# Interface mutations in a minibinder against dihydroneopterin aldolase

A phenylalanine projecting from a proline-rich loop is the landmark of this site on *Deinococcus* dihydroneopterin aldolase, an enzyme of folate biosynthesis. Nearby lie a helical hydrophobic patch and a group of basic side chains. The binder is a helical protein of 79 residues. All structures and binding outcomes here are computer predictions, not measurements.

Target sequence: MTSRVVLEGLEFHARHGVYDTEAVLGARFVVDAELHYDFAGLPDDLARAVNYAAVYDAIRDEVTGRRHNLIEVLTDRIARRLLCDQPTLERVVVRVHKPFAPLPGVFRDVYAELELRQDTARA

Starting binder: GYLEDLLKFFDEESKDVDPEEVKKYKKLFLKEHKEMLKRMEDSDYSDEERERALKRNKERFKEIFKFMFKNKREEKKKR

Predicted structure:
């Protein structure tokens, strides 16, 4: 049995993508992070819980730092960073959304999603 | 139309931003707007579908201008 804390809908402006206008003008990105670890029955002690404030800071740093051509790469780096920073996590699910991808169509969203387990991340 | 509305919004959001940067960003926006219109015309869209795609693209640029120039104004406030 597993439990999770979810940071949902974290909004950023960043310059990821392959188009020149993306690199200069940027775009809106949205990140979700599911933090899976067993906290059923945990004592009320901050030292034993995943620090979601630190998780937010790590996500912000990855999104607003080095530019990537592909959101798949950004998603992978966030997932690996979270597992590295938070050894208590059993696994993460990270989604990086690009709701205003520069496509000519009408669509609700574009996103990459990665599930990564703590034991797999070290391989 | 859509371009006129976007340019009005751009001008409003770019107040108090370095005029040379504003000129650069407007040029890039106009280039992409023209390219996106061509891609929409190359698509097999009905008039209704094209109008929805234009509206979505208008929302996209409004978000870009809002956040990009907000960051520029906040950088100006820092010493």

The landmark, target Phe100, is surrounded by Arg56, Glu59, Arg60 and Glu63 of the binder's third helix. The binder's second helix runs from target Val24 and Leu25 to target Pro104. Each mutant carries one binder mutation made on the running best, initially the starting design, and is compared with it.

## 1. Ser43 to Lys

Mutating Ser43 to Lys, late in the second helix, leaves predicted binding unchanged. Serine only grazes target Pro104, and the longer lysine does no more, while binder Tyr45 loses its packing against that proline. Ser43 stays.

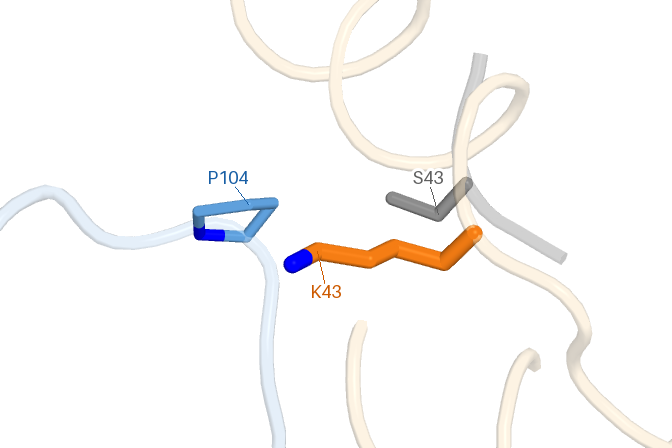
Ser43 (gray) to Lys (orange), with target Pro104 in blue. Here and below, any dashes link polar atoms that lie close in one sampled model; the text counts only contacts that most of the models share.

## 2. Arg52 to Lys

Arg52 to Lys, in the third helix, makes no appreciable difference to predicted binding. Both positively charged side chains merely brush target Val106, so there appears to be little to gain or lose. Arginine is retained.

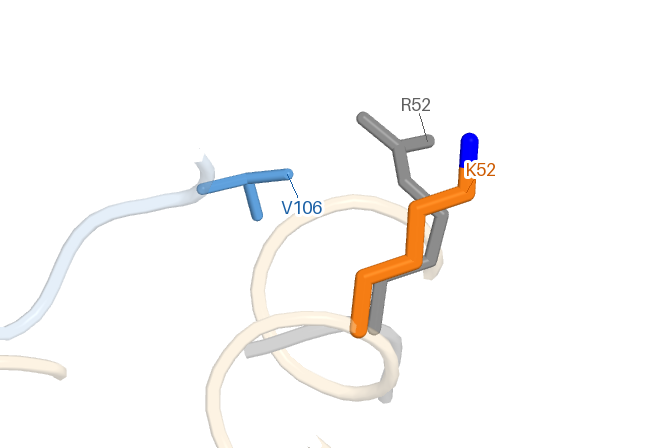
Arg52 to Lys, beside target Val106.

## 3. Arg60 to Met

The Arg60 to Met mutant is predicted to bind more weakly. Arginine lies against target Phe100 and Pro102 and hydrogen-bonds to the Phe100 backbone. Methionine cannot donate that bond, a plausible cause, although the mutant has no reliable modelled placement to confirm it. Arg60 stays.

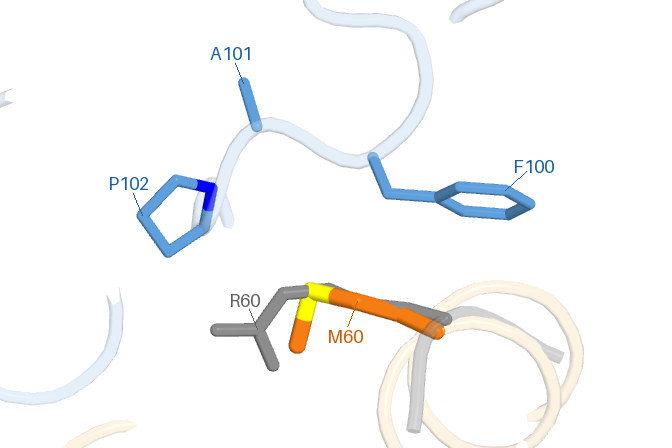
Arg60 to Met, with target Phe100, Ala101 and Pro102.

## 4. Glu32 to Met

Changing Glu32 to Met, in the second helix, reduces predicted binding, and glutamate is kept. The original side chain both touches target Thr21 and hydrogen-bonds to it. A thioether is probably a poor substitute for the carboxylate, but the mutant's contacts are too uncertain to read.

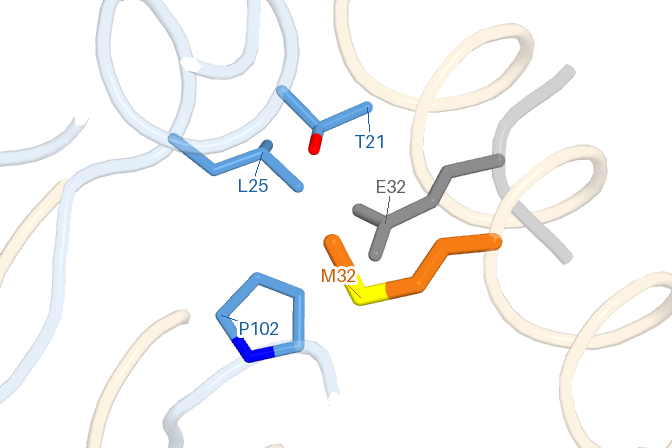
Glu32 to Met, with target Thr21, Leu25 and Pro102.

## 5. Arg56 to Leu

Arg56 to Leu gives a poorer predicted binder. Arginine rests against target Phe100 and Phe107 while hydrogen-bonding to the backbone of target Pro99. Leucine has neither its reach nor its donor groups, which may explain the loss, though this complex is not modelled with confidence. The starting design remains the running best.

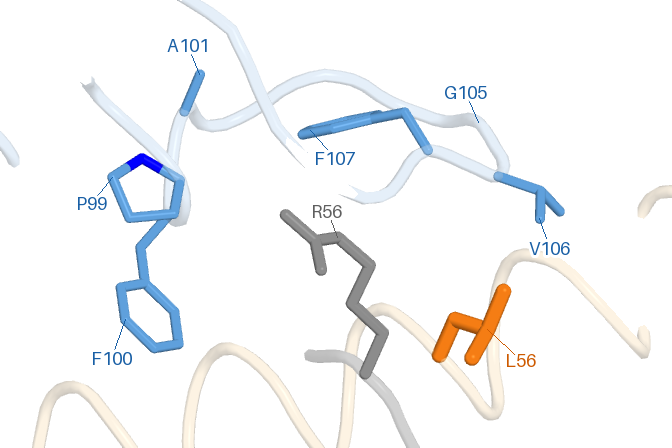
Arg56 to Leu, with the target loop including Pro99, Phe100 and Phe107.

## 6. Met68 to Phe

Met68 to Phe, in the third helix, improves predicted binding. Both residues contact target Leu25, so the partner is the same. A rigid, wholly nonpolar ring may cover the leucine better than a flexible methionine does. Phe68 is carried forward.

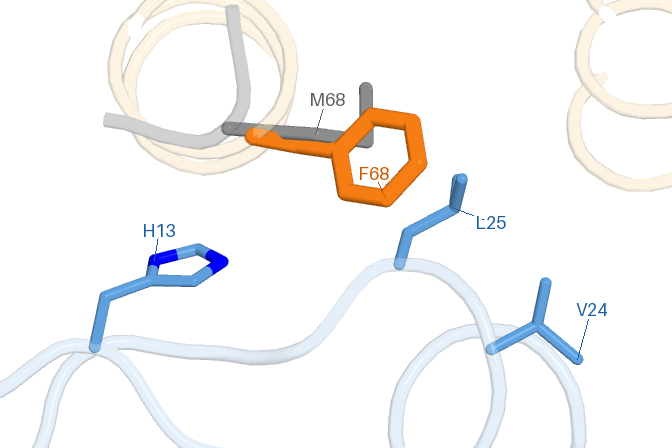
Met68 to Phe, with target His13, Val24 and Leu25.

## 7. Phe68 to Tyr

Mutating Phe68 to Tyr is predicted to destabilize the complex. The ring still meets target Leu25, so the contacts alone do not explain the result. One possibility is that the added hydroxyl is costly to bury beside a hydrophobic patch. Phe68 stays.

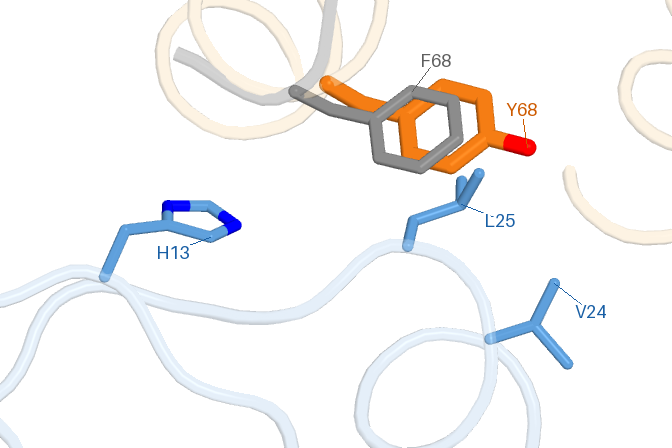
Phe68 to Tyr, with target His13, Val24 and Leu25.

## 8. Glu63 to Asp

The Glu63 to Asp mutant is predicted to bind more tightly. In the running best, glutamate touches target Phe100 and forms a salt bridge with target Arg28. Aspartate keeps both interactions and also packs against Arg28, suggesting that the shorter acid allows a snugger fit. Asp63 is adopted.

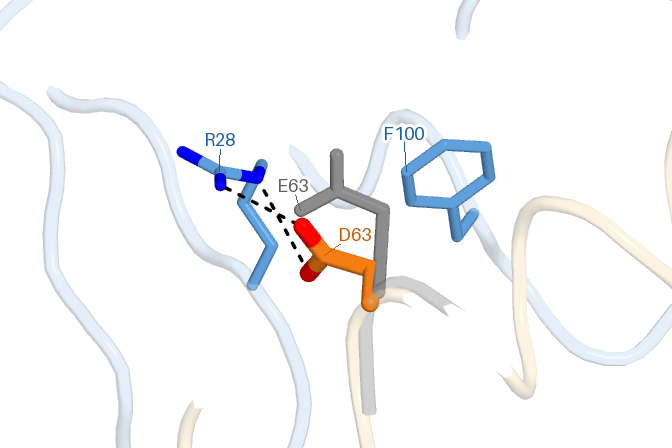
Glu63 to Asp, with target Arg28 and Phe100.

## 9. Arg39 to Asp

With Arg39 to Asp, in the second helix, predicted binding is reduced. Arginine here hydrogen-bonds to target Tyr19 and the backbone of target Pro102, and leans on target Pro104. Aspartate keeps only the Pro104 contact, presumably because it is short and cannot donate hydrogen bonds. A new bond from binder Arg60 to target Thr21 does not compensate, and Arg39 stays.

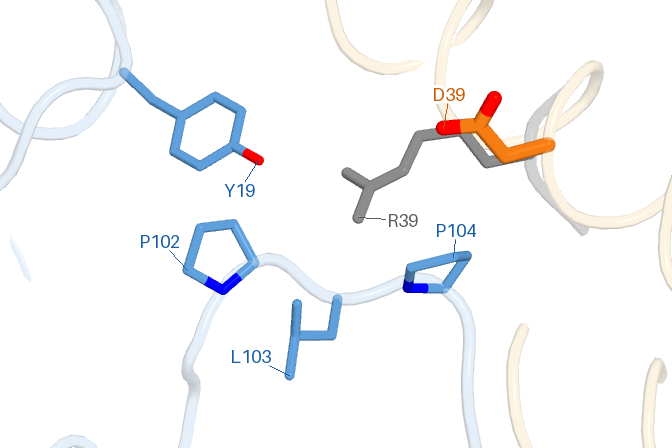
Arg39 to Asp, with target Tyr19, Pro102, Leu103 and Pro104.

## 10. Ile64 to Leu

Ile64 to Leu, in the third helix, yields a poorer predicted binder. Leucine preserves the contact with target Leu25 and adds one with target Gly26, so no lost contact accounts for the outcome. The β-branched shape of isoleucine may simply fit better, and it is kept.

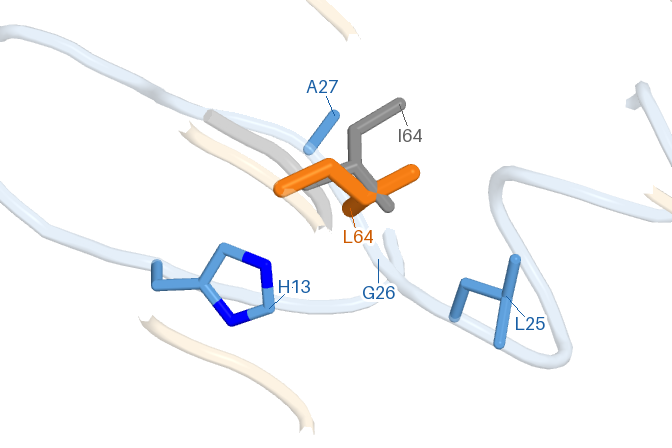
Ile64 to Leu, with target His13, Leu25, Gly26 and Ala27.

## 11. Asn71 to Glu

Asn71 to Glu, further along the third helix, is predicted to stabilize the complex. Asparagine only skims target His13, whereas glutamate forms a salt bridge with target Arg15. The added length and negative charge probably bring a marginal position into the interface. This mutant becomes the running best.

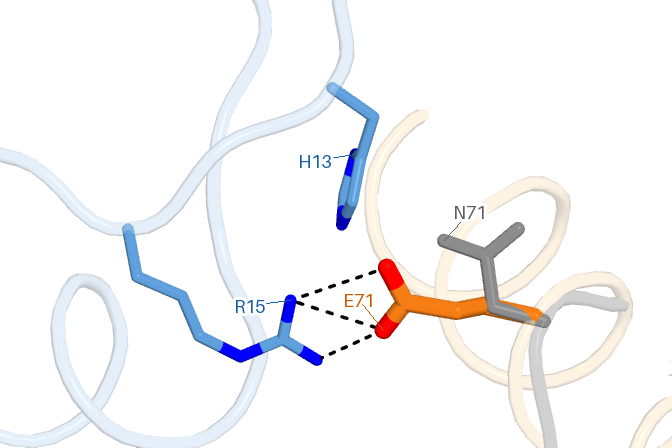
Asn71 to Glu, with target His13 and Arg15.

## 12. Val17 to Ile

After mutation of Val17 to Ile, in a binder loop, predicted binding is essentially unchanged. Neither residue makes a persistent contact with the target, so the extra carbon seems to have nothing to engage. Val17 stays.

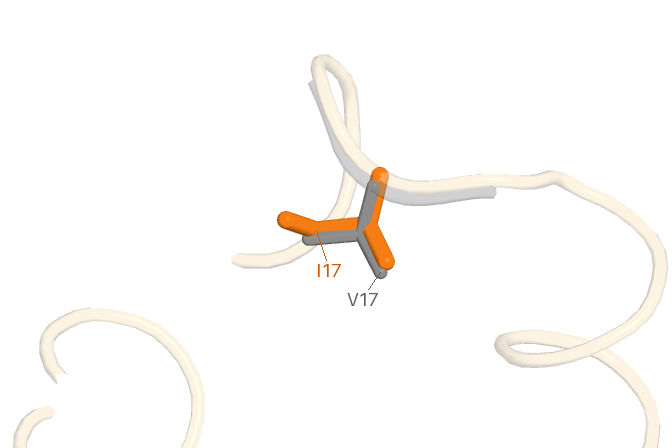
Val17 to Ile, with no target residue near enough to draw.

## 13. Leu6 to Val

Leu6 to Val, in the first helix, is predicted to bind about as well as the running best. Neither side chain steadily touches the target. Elsewhere, binder Leu28 gains contact with target Leu25 and binder Arg39 a hydrogen bond to target Tyr19, a bond that comes and goes between models. The mutation is not kept.

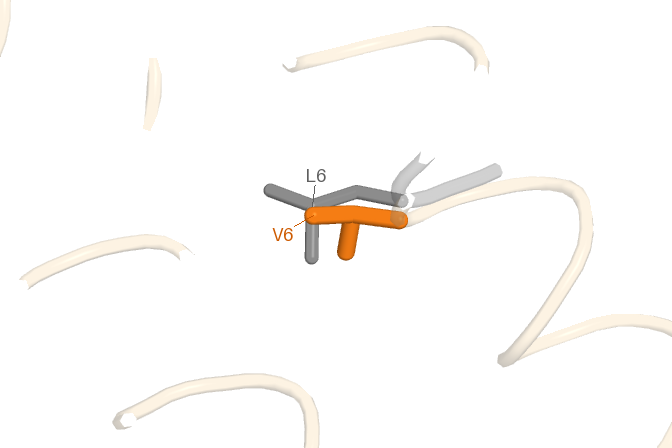
Leu6 to Val, with no target residue close enough to show.

## 14. Phe67 to Leu

Changing Phe67 to Leu, in the third helix, produces a better predicted binder. Phenylalanine contacts target His13, while leucine meets both His13 and target Arg28, perhaps because a compact nonpolar group fits better against them. Binder Glu71 also gains contact with His13, and binder Arg39 bonds to target Tyr19, although binder Tyr45 loses its bond to the backbone of target Gly105. Leu67 is carried forward.

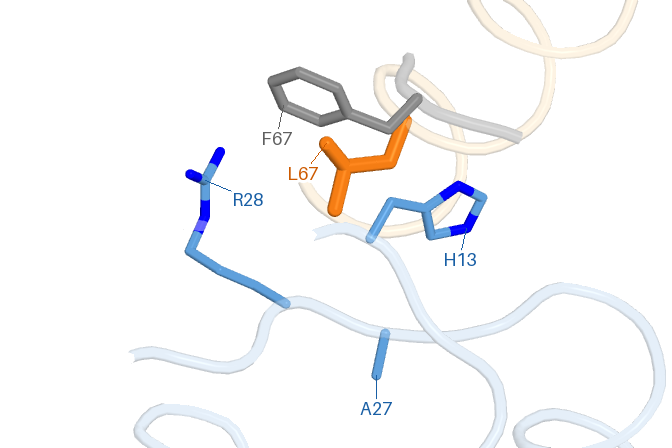
Phe67 to Leu, with target His13, Ala27 and Arg28.

## 15. Arg39 to Asp

Arg39 to Asp, now made alongside Leu67 and Glu71, again reduces predicted binding. The hydrogen bonds to target Tyr19 and the target Pro102 backbone disappear. Aspartate still touches target Pro104, but binder Tyr45 no longer packs there. The repeated loss supports the need for a long donor, and Arg39 stays.

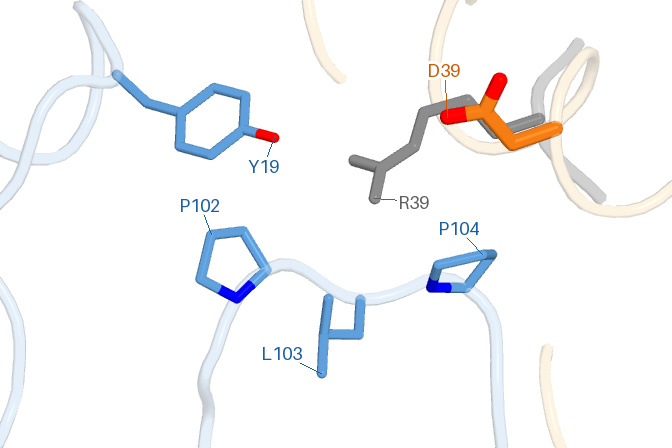
Arg39 to Asp, beside target Tyr19, Pro102, Leu103 and Pro104.

## 16. Asn57 to Gln

Asn57 to Gln, in the third helix, leaves predicted binding much as it was. Asparagine has no lasting target contact, while the longer glutamine hydrogen-bonds to the backbone of target Leu103. The cost of ordering and desolvating the amide may cancel that gain. Asn57 is retained.

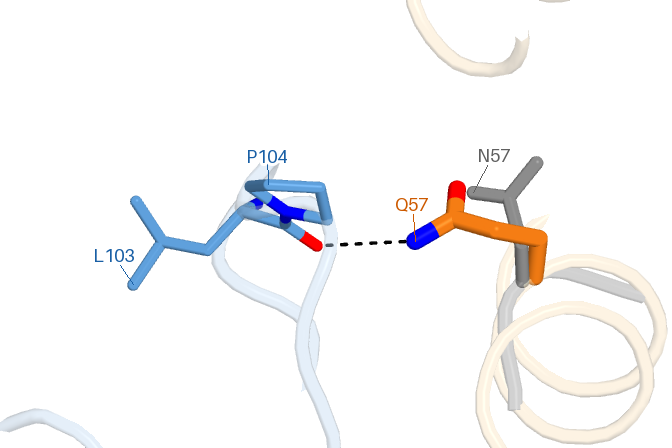
Asn57 to Gln, with target Leu103 and Pro104.

## 17. Ser43 to Lys

Repeated on the present running best, Ser43 to Lys is again neutral for predicted binding. Either residue makes only glancing contact with target Pro104, which offers no partner for a charge. Serine stays.

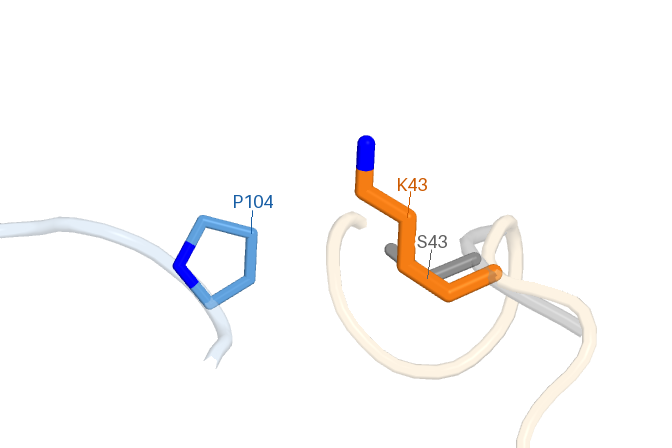
Ser43 to Lys, beside target Pro104.

## 18. Leu67 to Asp

The Leu67 to Asp mutant is predicted to bind more weakly. Aspartate still touches target His13 but trades packing against target Arg28 for a salt bridge. Binder Glu71 loses contact with His13, and binder Arg56 shifts its backbone hydrogen bond from target Ala101 to target Phe107. Another acid between binder Asp63 and Glu71 may cost more in repulsion and desolvation than the bridge returns. Leu67 stays.

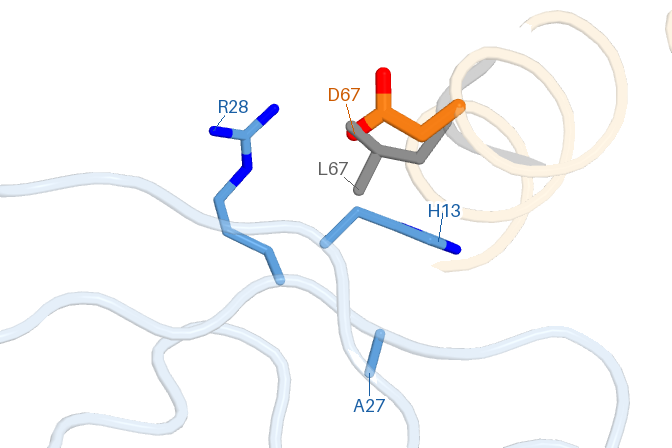
Leu67 to Asp, with target His13, Ala27 and Arg28.

## 19. Glu59 to Pro

Glu59 to Pro greatly reduces predicted binding and is discarded. Glutamate lies against target Phe100, which proline scarcely reaches, and binder Arg52 loses its packing with target Val106. Because proline lacks a backbone amide hydrogen, it probably distorts the third helix between Arg56 and Arg60, where the binder grips the target loop.

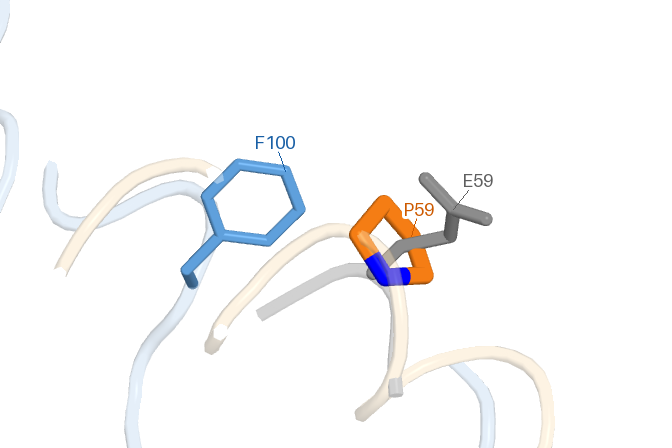
Glu59 to Pro, beside target Phe100.

## The final design and the preferences of the site

The best design overall combines Glu63 to Asp, Phe67 to Leu, Met68 to Phe and Asn71 to Glu, all in the third helix. It is a far better predicted binder than the starting design, and its interface is modelled with confidence.

Final binder: GYLEDLLKFFDEESKDVDPEEVKKYKKLFLKEHKEMLKRMEDSDYSDEERERALKRNKERFKDIFKLFFKEKREEKKKR

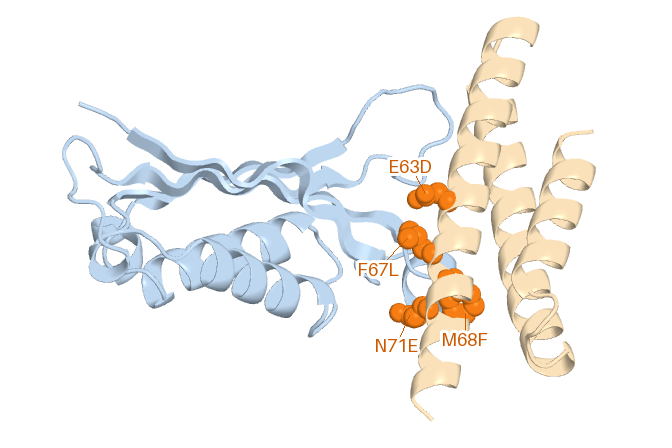
The final complex, with the target pale blue, the binder pale orange and side chains that differ from the start as orange spheres.

At the target's Phe100 loop, the predictions favor long hydrogen-bond donors that can reach the backbone while lying against proline or aromatic rings, as binder Arg39, Arg56 and Arg60 do. Binder Met36, Met40 and Tyr45 cover target Pro104, although their importance is untested.

At the helical patch, they favor binder Glu32 as a hydrogen-bond partner for target Thr21, and nonpolar Ile64 and Phe68 against target Leu25, alongside the unmutated binder Tyr25 and Leu28 on target Val24. Opposite target Arg28 and Arg15, they favor a short acid at binder position 63 and glutamate at 71, respectively, with a compact hydrophobic residue at 67 between them.

The predictions argue against replacing the backbone-binding arginines with nonpolar or acidic residues, and against methionine at 32, leucine at 64, aspartate at 67, a ring hydroxyl at 68 and, most strongly, proline at 59. The mutations at binder positions 6, 17, 43, 52 and 57 change little, and an added hydrogen bond or salt bridge does not by itself ensure tighter predicted binding.